The target was a DUF3990 domain-containing protein from Burkholderia: MIQLWHGGNRWEGHPEIRPSKQGRYECGPGIYLTTHYDTARKYAKGGKVVTRVTLADDIRWIHRQKAPVQSLRDYVSSTSRFPRRADILADIDRAVERRSVNDAVTELAVETLLNLAINRECLAGQQGVLFARWLVEQGVDAMLHRAYGQEQWVVVFNPDIIRRFEVVPASAVNGDWDFPEIKLQDSA

The starting design was a 64-residue, three-helix minibinder: MPRDRAERLRLLRRLRKKAFNFLLEGDESEETRREIRELVEEVYGDRGLTYEEFMAYQRRIFLD

Computed backbone of the complex, before any changes:
């Protein structure tokens, strides 16, 4: 069972995916959790609290998750006001072309579209919320990201994987309370 | 070493953009490669991802 820290605003109820400003979703549009207590405290605005988050056991990670190329193209084409649509569609086509050595590739990693959208600055505001919902529809709940040193971040796209959370006063946490490294298996 | 979250995100943004330009836009200059190596070390430190691991992951994301 994975446990992580959240250092943002105190949660009063079950968290939701909220719109982010440009530059605030460089690891994806979602709820940011960390293994490292000190990082969470630095995020805690006005805060003498951090939140200990317990995740579900059956998380569908973005790592190596694939989707049909047409599904990726359909999302980009059909999403109202999607920024730089033509550029992203061309990026998808180039990714297919570069991989099509013997036969045309029919699937791409979902993480490929996420990273293209991040790099082309497509996910500010409501676009990030819509993208996170689309990720969940593609069977993706979260992403594991390596941060500085041994720190890891988990970006939660599907708040339903948050099994429970506990607001912890700073006075209740003594010493280094970092959670252990998360290791993912390669998908088949 | 990054000192706060905002600095980490700015460095990660720069790193991702340089890697994107290198892999997808054809900016394969020695200068760009050197900048990516420096950013990887600054973002991940000597105990995180190496340049080779970072670029292998990026190639898998974009070219796999």
């Amino acid at each position: 069972m994975i446990q992580l820290w959240h250092g943002g605003n105190r949660w009063e109820g079950h968290p939701e995916i909220r719109p982010s400003k440009q530059g605030r979703y460089e690891c994806g549009p979602g709820i940011y959790l960390t293994t490292h207590y000190d990082t969470a405290r630095k995020y805690a605005k006005g805060g003498k609290v951090v939140t200990r988050v317990t995740l579900a056991d059956d998380i569908r990670w973005i790592h190596r998750q694939k989707a049909p190329v047409q599904s990726l193209r359909d999302y980009v084409s059909s999403t109202s006001r999607f920024p730089r649509r033509a550029d992203i569609l061309a990026d998808i086509d180039r990714a297919v072309e570069r991989r099509s050595v013997n036969d045309a590739v029919t699937e791409l990693a979902v993480e490929t579209l996420l990273n293209l959208a991040i790099n082309r600055e497509c996910l500010a505001g409501q676009q990030g919320v819509l993208f996170a919902r689309w990720l969940v529809e593609q069977g993706v709940d979260a992403m594991l990201h390596r941060a500085y040193g041994q720190e890891q971040w988990v970006v939660v796209f599907n708040p339903d994987i948050i099994r429970r959370f506990e607001v912890v006063p700073a006075s209740a946490v003594n010493g280094d309370w970092d959670f252990p490294e998360i290791k993912l298996q390669d998908s088949a | 070493m990054p000192r706060d979250r905002a600095e980490r995100l700015r460095l990660l943004r720069r790193l991702r953009k340089k890697a994107f330009n290198f892999l997808l836009e054809g900016d394969e200059s020695e200068e760009t490669r050197r900048e990516i190596r420096e950013l990887v070390e600054e973002v991940y430190g000597d105990r995180g991802l190496t340049y080779e691991e970072f670029m292998a992951y990026q190639r898998r994301i974009f070219l796999d």

The site included an aromatic patch (target Tyr43, Tyr148, Trp153), acidic loop residues (Glu26, Glu121) and a helical stretch from Glu111 to Arg120. All structures and binding outcomes here were predicted, not measured.

## Trial 1

R5P with L49I was less likely to bind, by the model. Binder Arg5, in helix 1, had rested against target Tyr43 and Trp153, and binder loop residue Leu49 against target Arg146. The variant had no reliable pose, and neither change could be singled out.

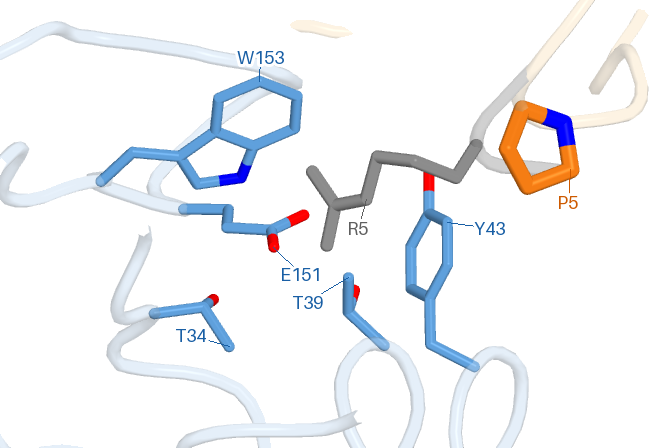
R5P near target Tyr43 and Trp153, with the old side chain gray, the new one orange and target residues blue. Here and below, any dashes link polar atoms that lie close in one sampled model; the text goes by what most predictions agree on, which may be fewer bonds.

## Trial 2

R5P with R8H left predicted binding about the same and was not kept. Binder Pro5 still touched target Tyr43. Binder His8 lost arginine's salt bridge to target Glu151 but hydrogen-bonded to His145 and lay against Ala147 and Trp153. Either histidine compensated for proline, or L49I had probably caused the earlier decline.

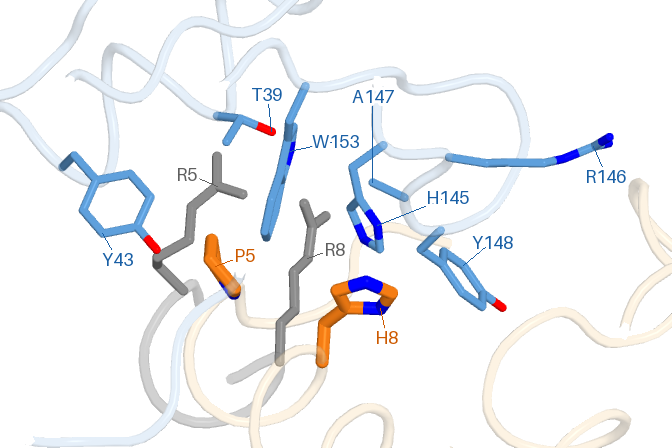
R8H and R5P among target Tyr43, His145, Ala147 and Trp153.

## Trial 3

L9H with Y57F made binding far less likely in the model. Binder Leu9 had packed against target Glu26 and Trp153, where polar histidine may fit poorly. In helix 3, Y57F removed the hydroxyl available for binder Tyr57's hydrogen bond to target Glu111.

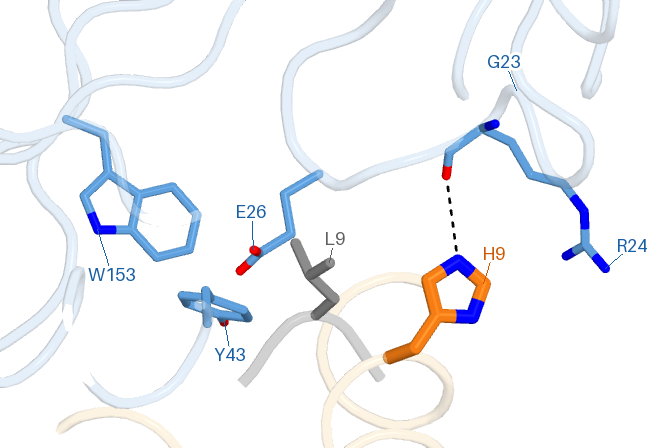
L9H beside target Glu26 and Trp153.

## Trial 4

R5E, E42A and I61A gave a design the model judged far less likely to bind. Binder Ile61 had contacted target Glu111, Thr112 and Asn115, a surface alanine would struggle to cover. Binder position 5 also reversed charge, while Glu42 had only grazed target Tyr148.

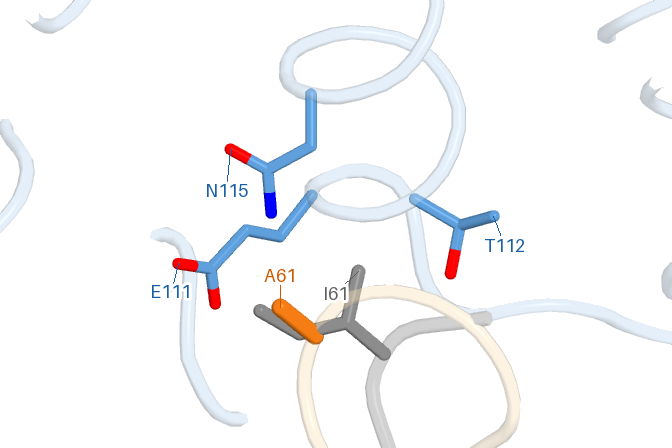
I61A against target Glu111, Thr112 and Asn115.

## Trial 5

With Y57F and L63N, predicted binding became far less likely. Binder Leu63 had leaned on target Arg98, and asparagine offered less nonpolar surface. A second decline involving Y57F suggested that the hydrogen bond to target Glu111 mattered, though neither trial isolated it.

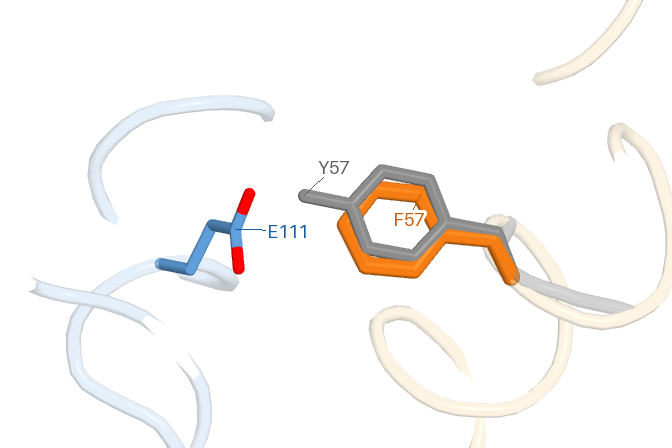
Y57F near target Glu111, with the variant laid onto the earlier design's pose.

## Trial 6

The model rated R5F, L12I and F62Q together far less likely to bind. Binder Phe62 had covered target Asn115 and Leu116, packing that polar glutamine may have weakened. R5F removed a positive charge beside the target's aromatic rings, whereas binder Leu12 had made little contact.

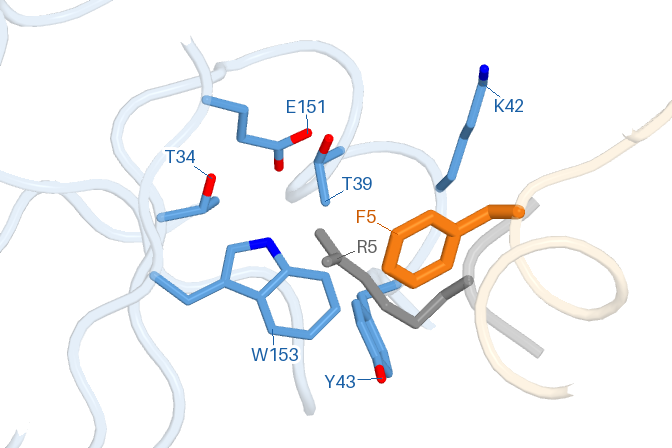
R5F near target Tyr43, Glu151 and Trp153.

## Trial 7

M1F plus L24A sharply lowered the predicted likelihood of binding. Binder Met1 had touched target Tyr148, and binder Leu24 had only brushed target Arg98. These modest contacts did not explain so large a drop.

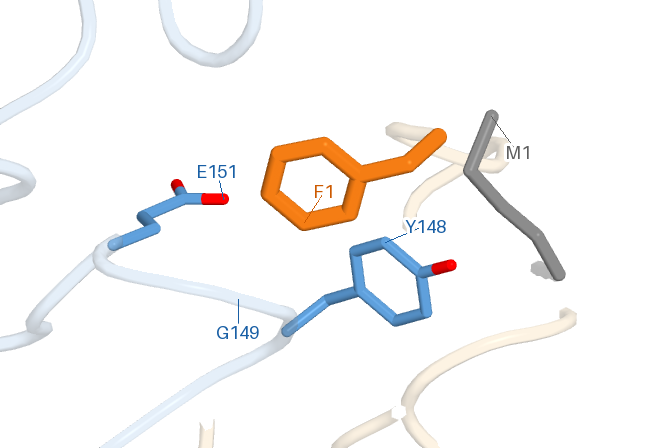
M1F near target Tyr148, superimposed on the earlier design's pose.

## Trial 8

R13Q, L24F and E25K left the design far less likely to bind, by the model. Binder Arg13 had formed salt bridges with target Glu26 and Glu121, and binder Glu25 with target Arg120. Neutralizing one charge and reversing the other plausibly undid these pairings, though the bulkier binder Phe24 could have contributed.

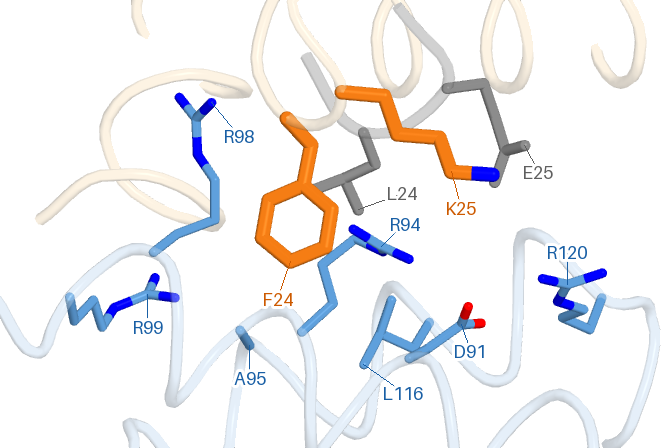
L24F and E25K near target Arg94, Arg98 and Arg120.

## Trial 9

Binding was predicted to be far less likely with R5E and L23I. Binder Leu23 had no consistent target contact. Glutamate at binder position 5 may suit target Tyr43 and Trp153 poorly, since aromatic faces favor cations, but branched isoleucine could also have weakened helix 1.

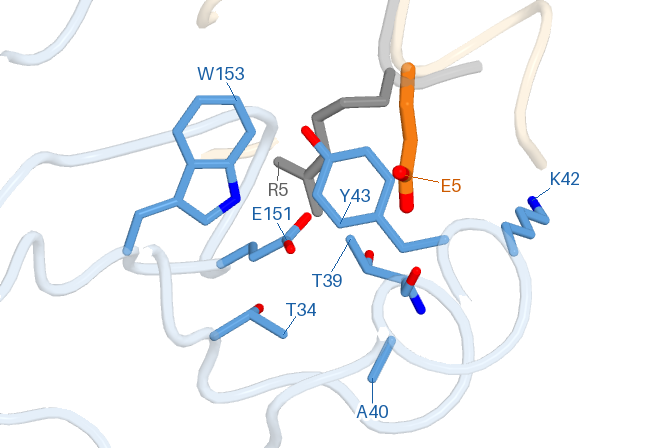
R5E near target Tyr43 and Trp153, overlaid on the earlier design's pose.

## Trial 10

L9S, L23D and R47Y made modelled binding far less likely. Serine at binder position 9 probably left target Trp153 less covered, and L23D added a charge to helix 1. Binder Arg47's link to target Gln150 was a backbone hydrogen bond, which said little about tyrosine's effect.

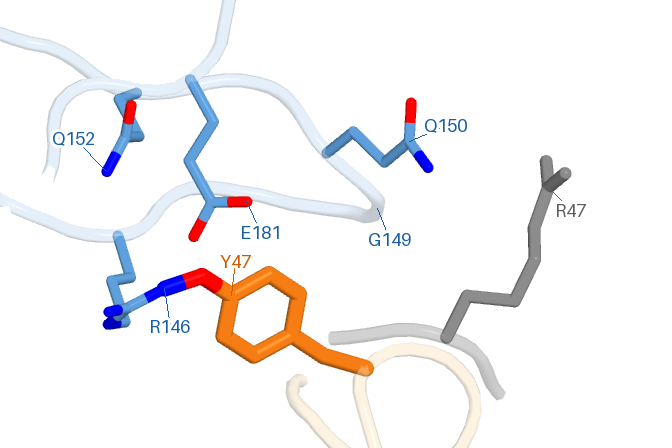
R47Y beside target Arg146, Gly149 and Gln150.

## Trial 11

The M1I, F20R and L24Q variant was far less likely to bind in the model. Binder Phe20 had lain against target Asn119 and Arg120, so arginine there may have met charge repulsion. The other changes could not be cleared.

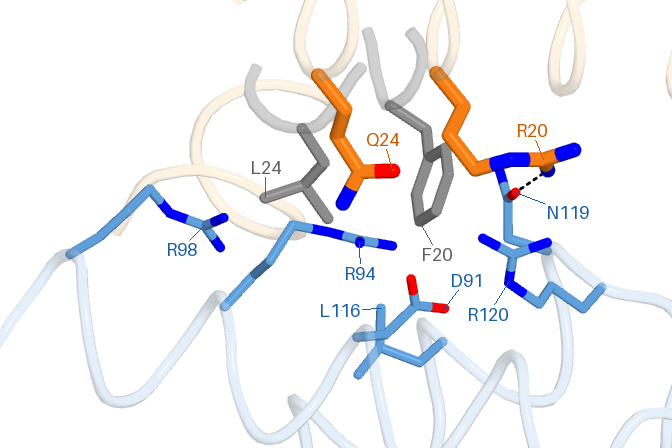
F20R and L24Q near target Arg94, Asn119 and Arg120.

## Trial 12

R5H with Y44S greatly reduced the predicted chance of binding. Binder Tyr44, in helix 2, had packed against target Arg146 and Ala147 and shared a backbone hydrogen bond with Gly149. Serine could in principle keep that bond, but not the ring's packing. Histidine also shortened the reach of binder position 5.

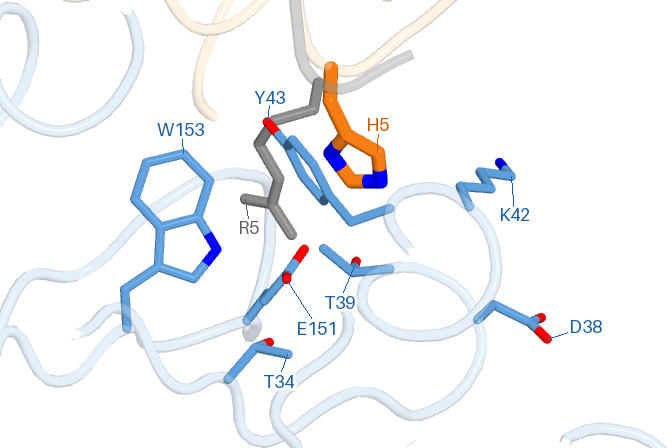
R5H near target Tyr43 and Trp153.

## Trial 13

E25Y with R47H was far more likely to bind, by the model, and replaced the starting design as the running best. Binder Tyr25 traded the salt bridge with target Arg120 for a hydrogen bond to Asp91 and packing against Arg94. Nearby, binder Phe20 gained contact with target Asp91, and binder Leu24 with target Arg94 and Ala95. Binder His47 retained the backbone bond to target Gln150, so helix 1's broader footprint seemed the likelier cause.

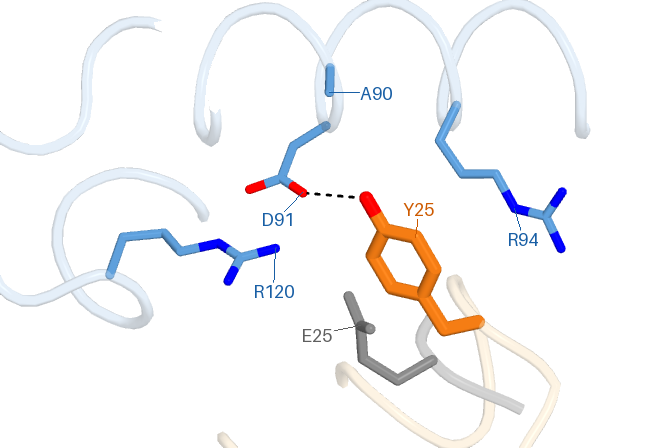
E25Y among target Asp91, Arg94 and Arg120.

## Trial 14

M1N with H47R was about as likely to bind as the running best in the model, and was set aside. Binder Asn1 added a backbone hydrogen bond to target Tyr148, while binder Arg47 barely reached target Gln150 and binder Arg8 lost target Glu151 and Trp153. Reverting position 47 at no evident cost pointed to Tyr25 as the source of the previous gain.

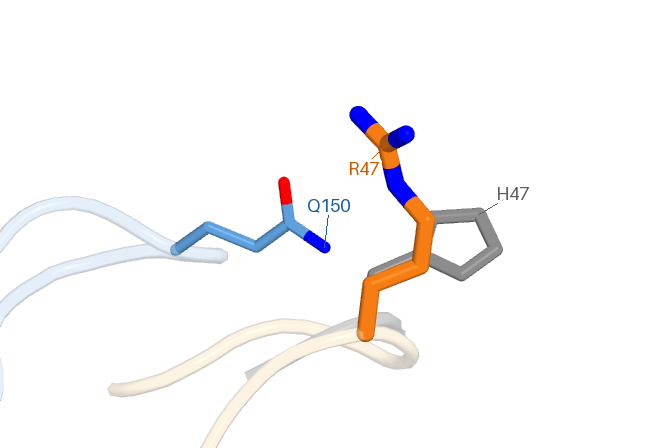
H47R beside target Gln150.

## Trial 15

R13E, F20M and L24P made predicted binding far less likely. Binder position 13 now carried the same charge as its former partner, target Glu121, and position 20 lost its ring. Proline may also have distorted helix 1 where binder Leu24 had made backbone hydrogen bonds with target Arg94 and Arg98.

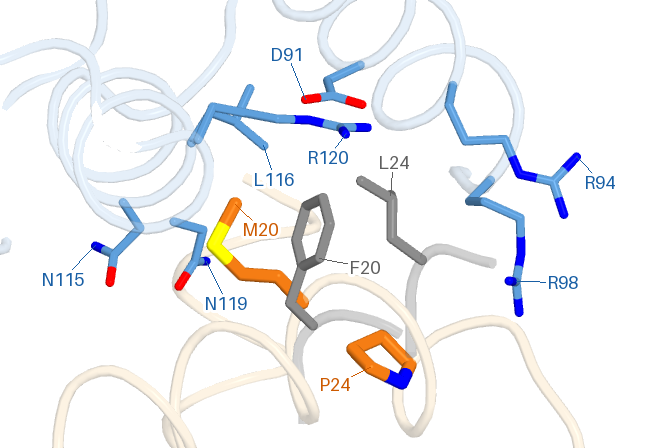
L24P and F20M near target Arg94, Arg98 and Asn119, laid onto the earlier design's pose.

## Trial 16

The model found Y25R with L63K far less likely to bind. Binder Tyr25 and Leu63 had rested on target Arg94 and Arg98, respectively. Both changes brought positive charge toward those arginines, plausibly replacing packing with repulsion.

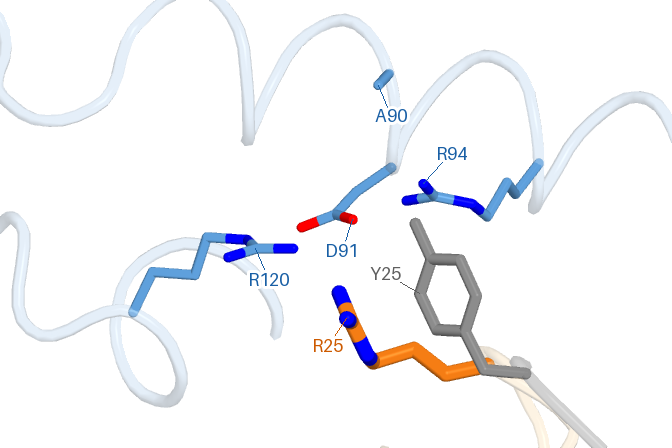
Y25R near target Asp91, Arg94 and Arg120.

## Trial 17

R8H, F62Y and D64G made the design more likely to bind, by the model, and were carried forward. Binder Tyr62 preserved the packing against target Asn115 and Leu116 and added a hydrogen bond to Asn119. Binder His8 gave up the salt bridge to target Glu151, kept Trp153 and gained Ala147. Binder position 64 remained peripheral. The added hydroxyl was a plausible contributor, but was not tested alone.

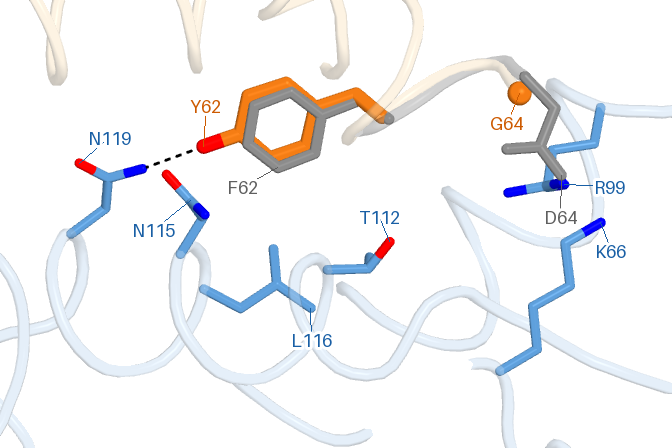
F62Y and D64G near target Arg99, Asn115, Leu116 and Asn119.

## Trial 18

R3M, H8F and I61Y left modelled binding far less likely. The changed binder residues kept their partners, and Phe8 even added target Tyr148. However, binder Tyr57 lost both its hydrogen bond and its packing with target Glu111, perhaps displaced by the larger Tyr61 one helical turn away.

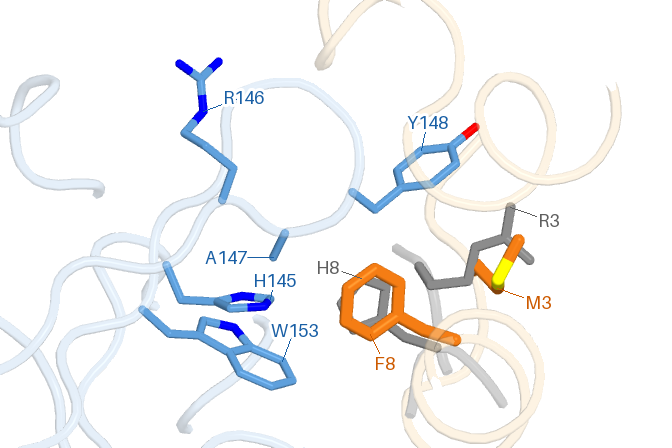
H8F and R3M near target Ala147, Tyr148 and Trp153.

## The final design

The overall best came from trial 17, carried R8H, E25Y, R47H, F62Y and D64G, and was predicted far more likely to bind than the start: MPRDRAEHLRLLRRLRKKAFNFLLYGDESEETRREIRELVEEVYGDHGLTYEEFMAYQRRIYLG

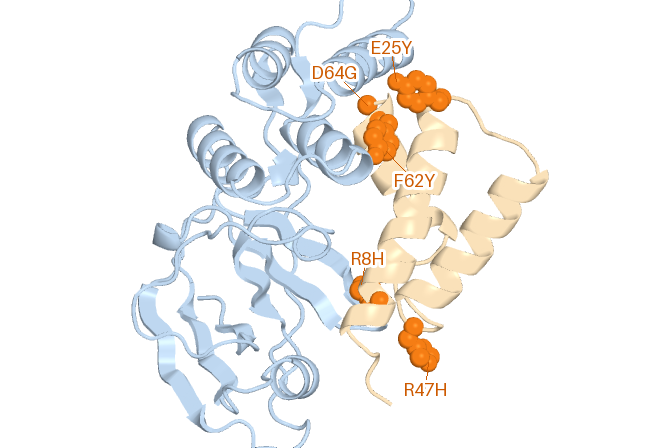
The final complex, with the target pale blue, the binder pale orange and side chains that differ from the start as orange spheres.

In binder helix 1, the predictions favored tyrosine at 25 against target Asp91 and Arg94, nonpolar Phe20 and Leu24 alongside it, and positive Arg13 facing target Glu26 and Glu121. Binder Arg5, His8 and Leu9 covered target Trp153, while binder Tyr44 and Leu49 lay against target Arg146. In helix 3, they favored tyrosines at 57 and 62, hydrogen-bonded to target Glu111 and Asn119, with medium-sized nonpolar residues at binder positions 61 and 63. Binder positions 8 and 47 accepted either arginine or histidine.

Because changes came in groups, these preferences remained inferences. The predictions argued against positive charge at binder positions 20, 25 and 63, negative charge at 5 and 13, polar residues at 9, loss of the ring at 44, and anything that cost Tyr57 its hold on target Glu111.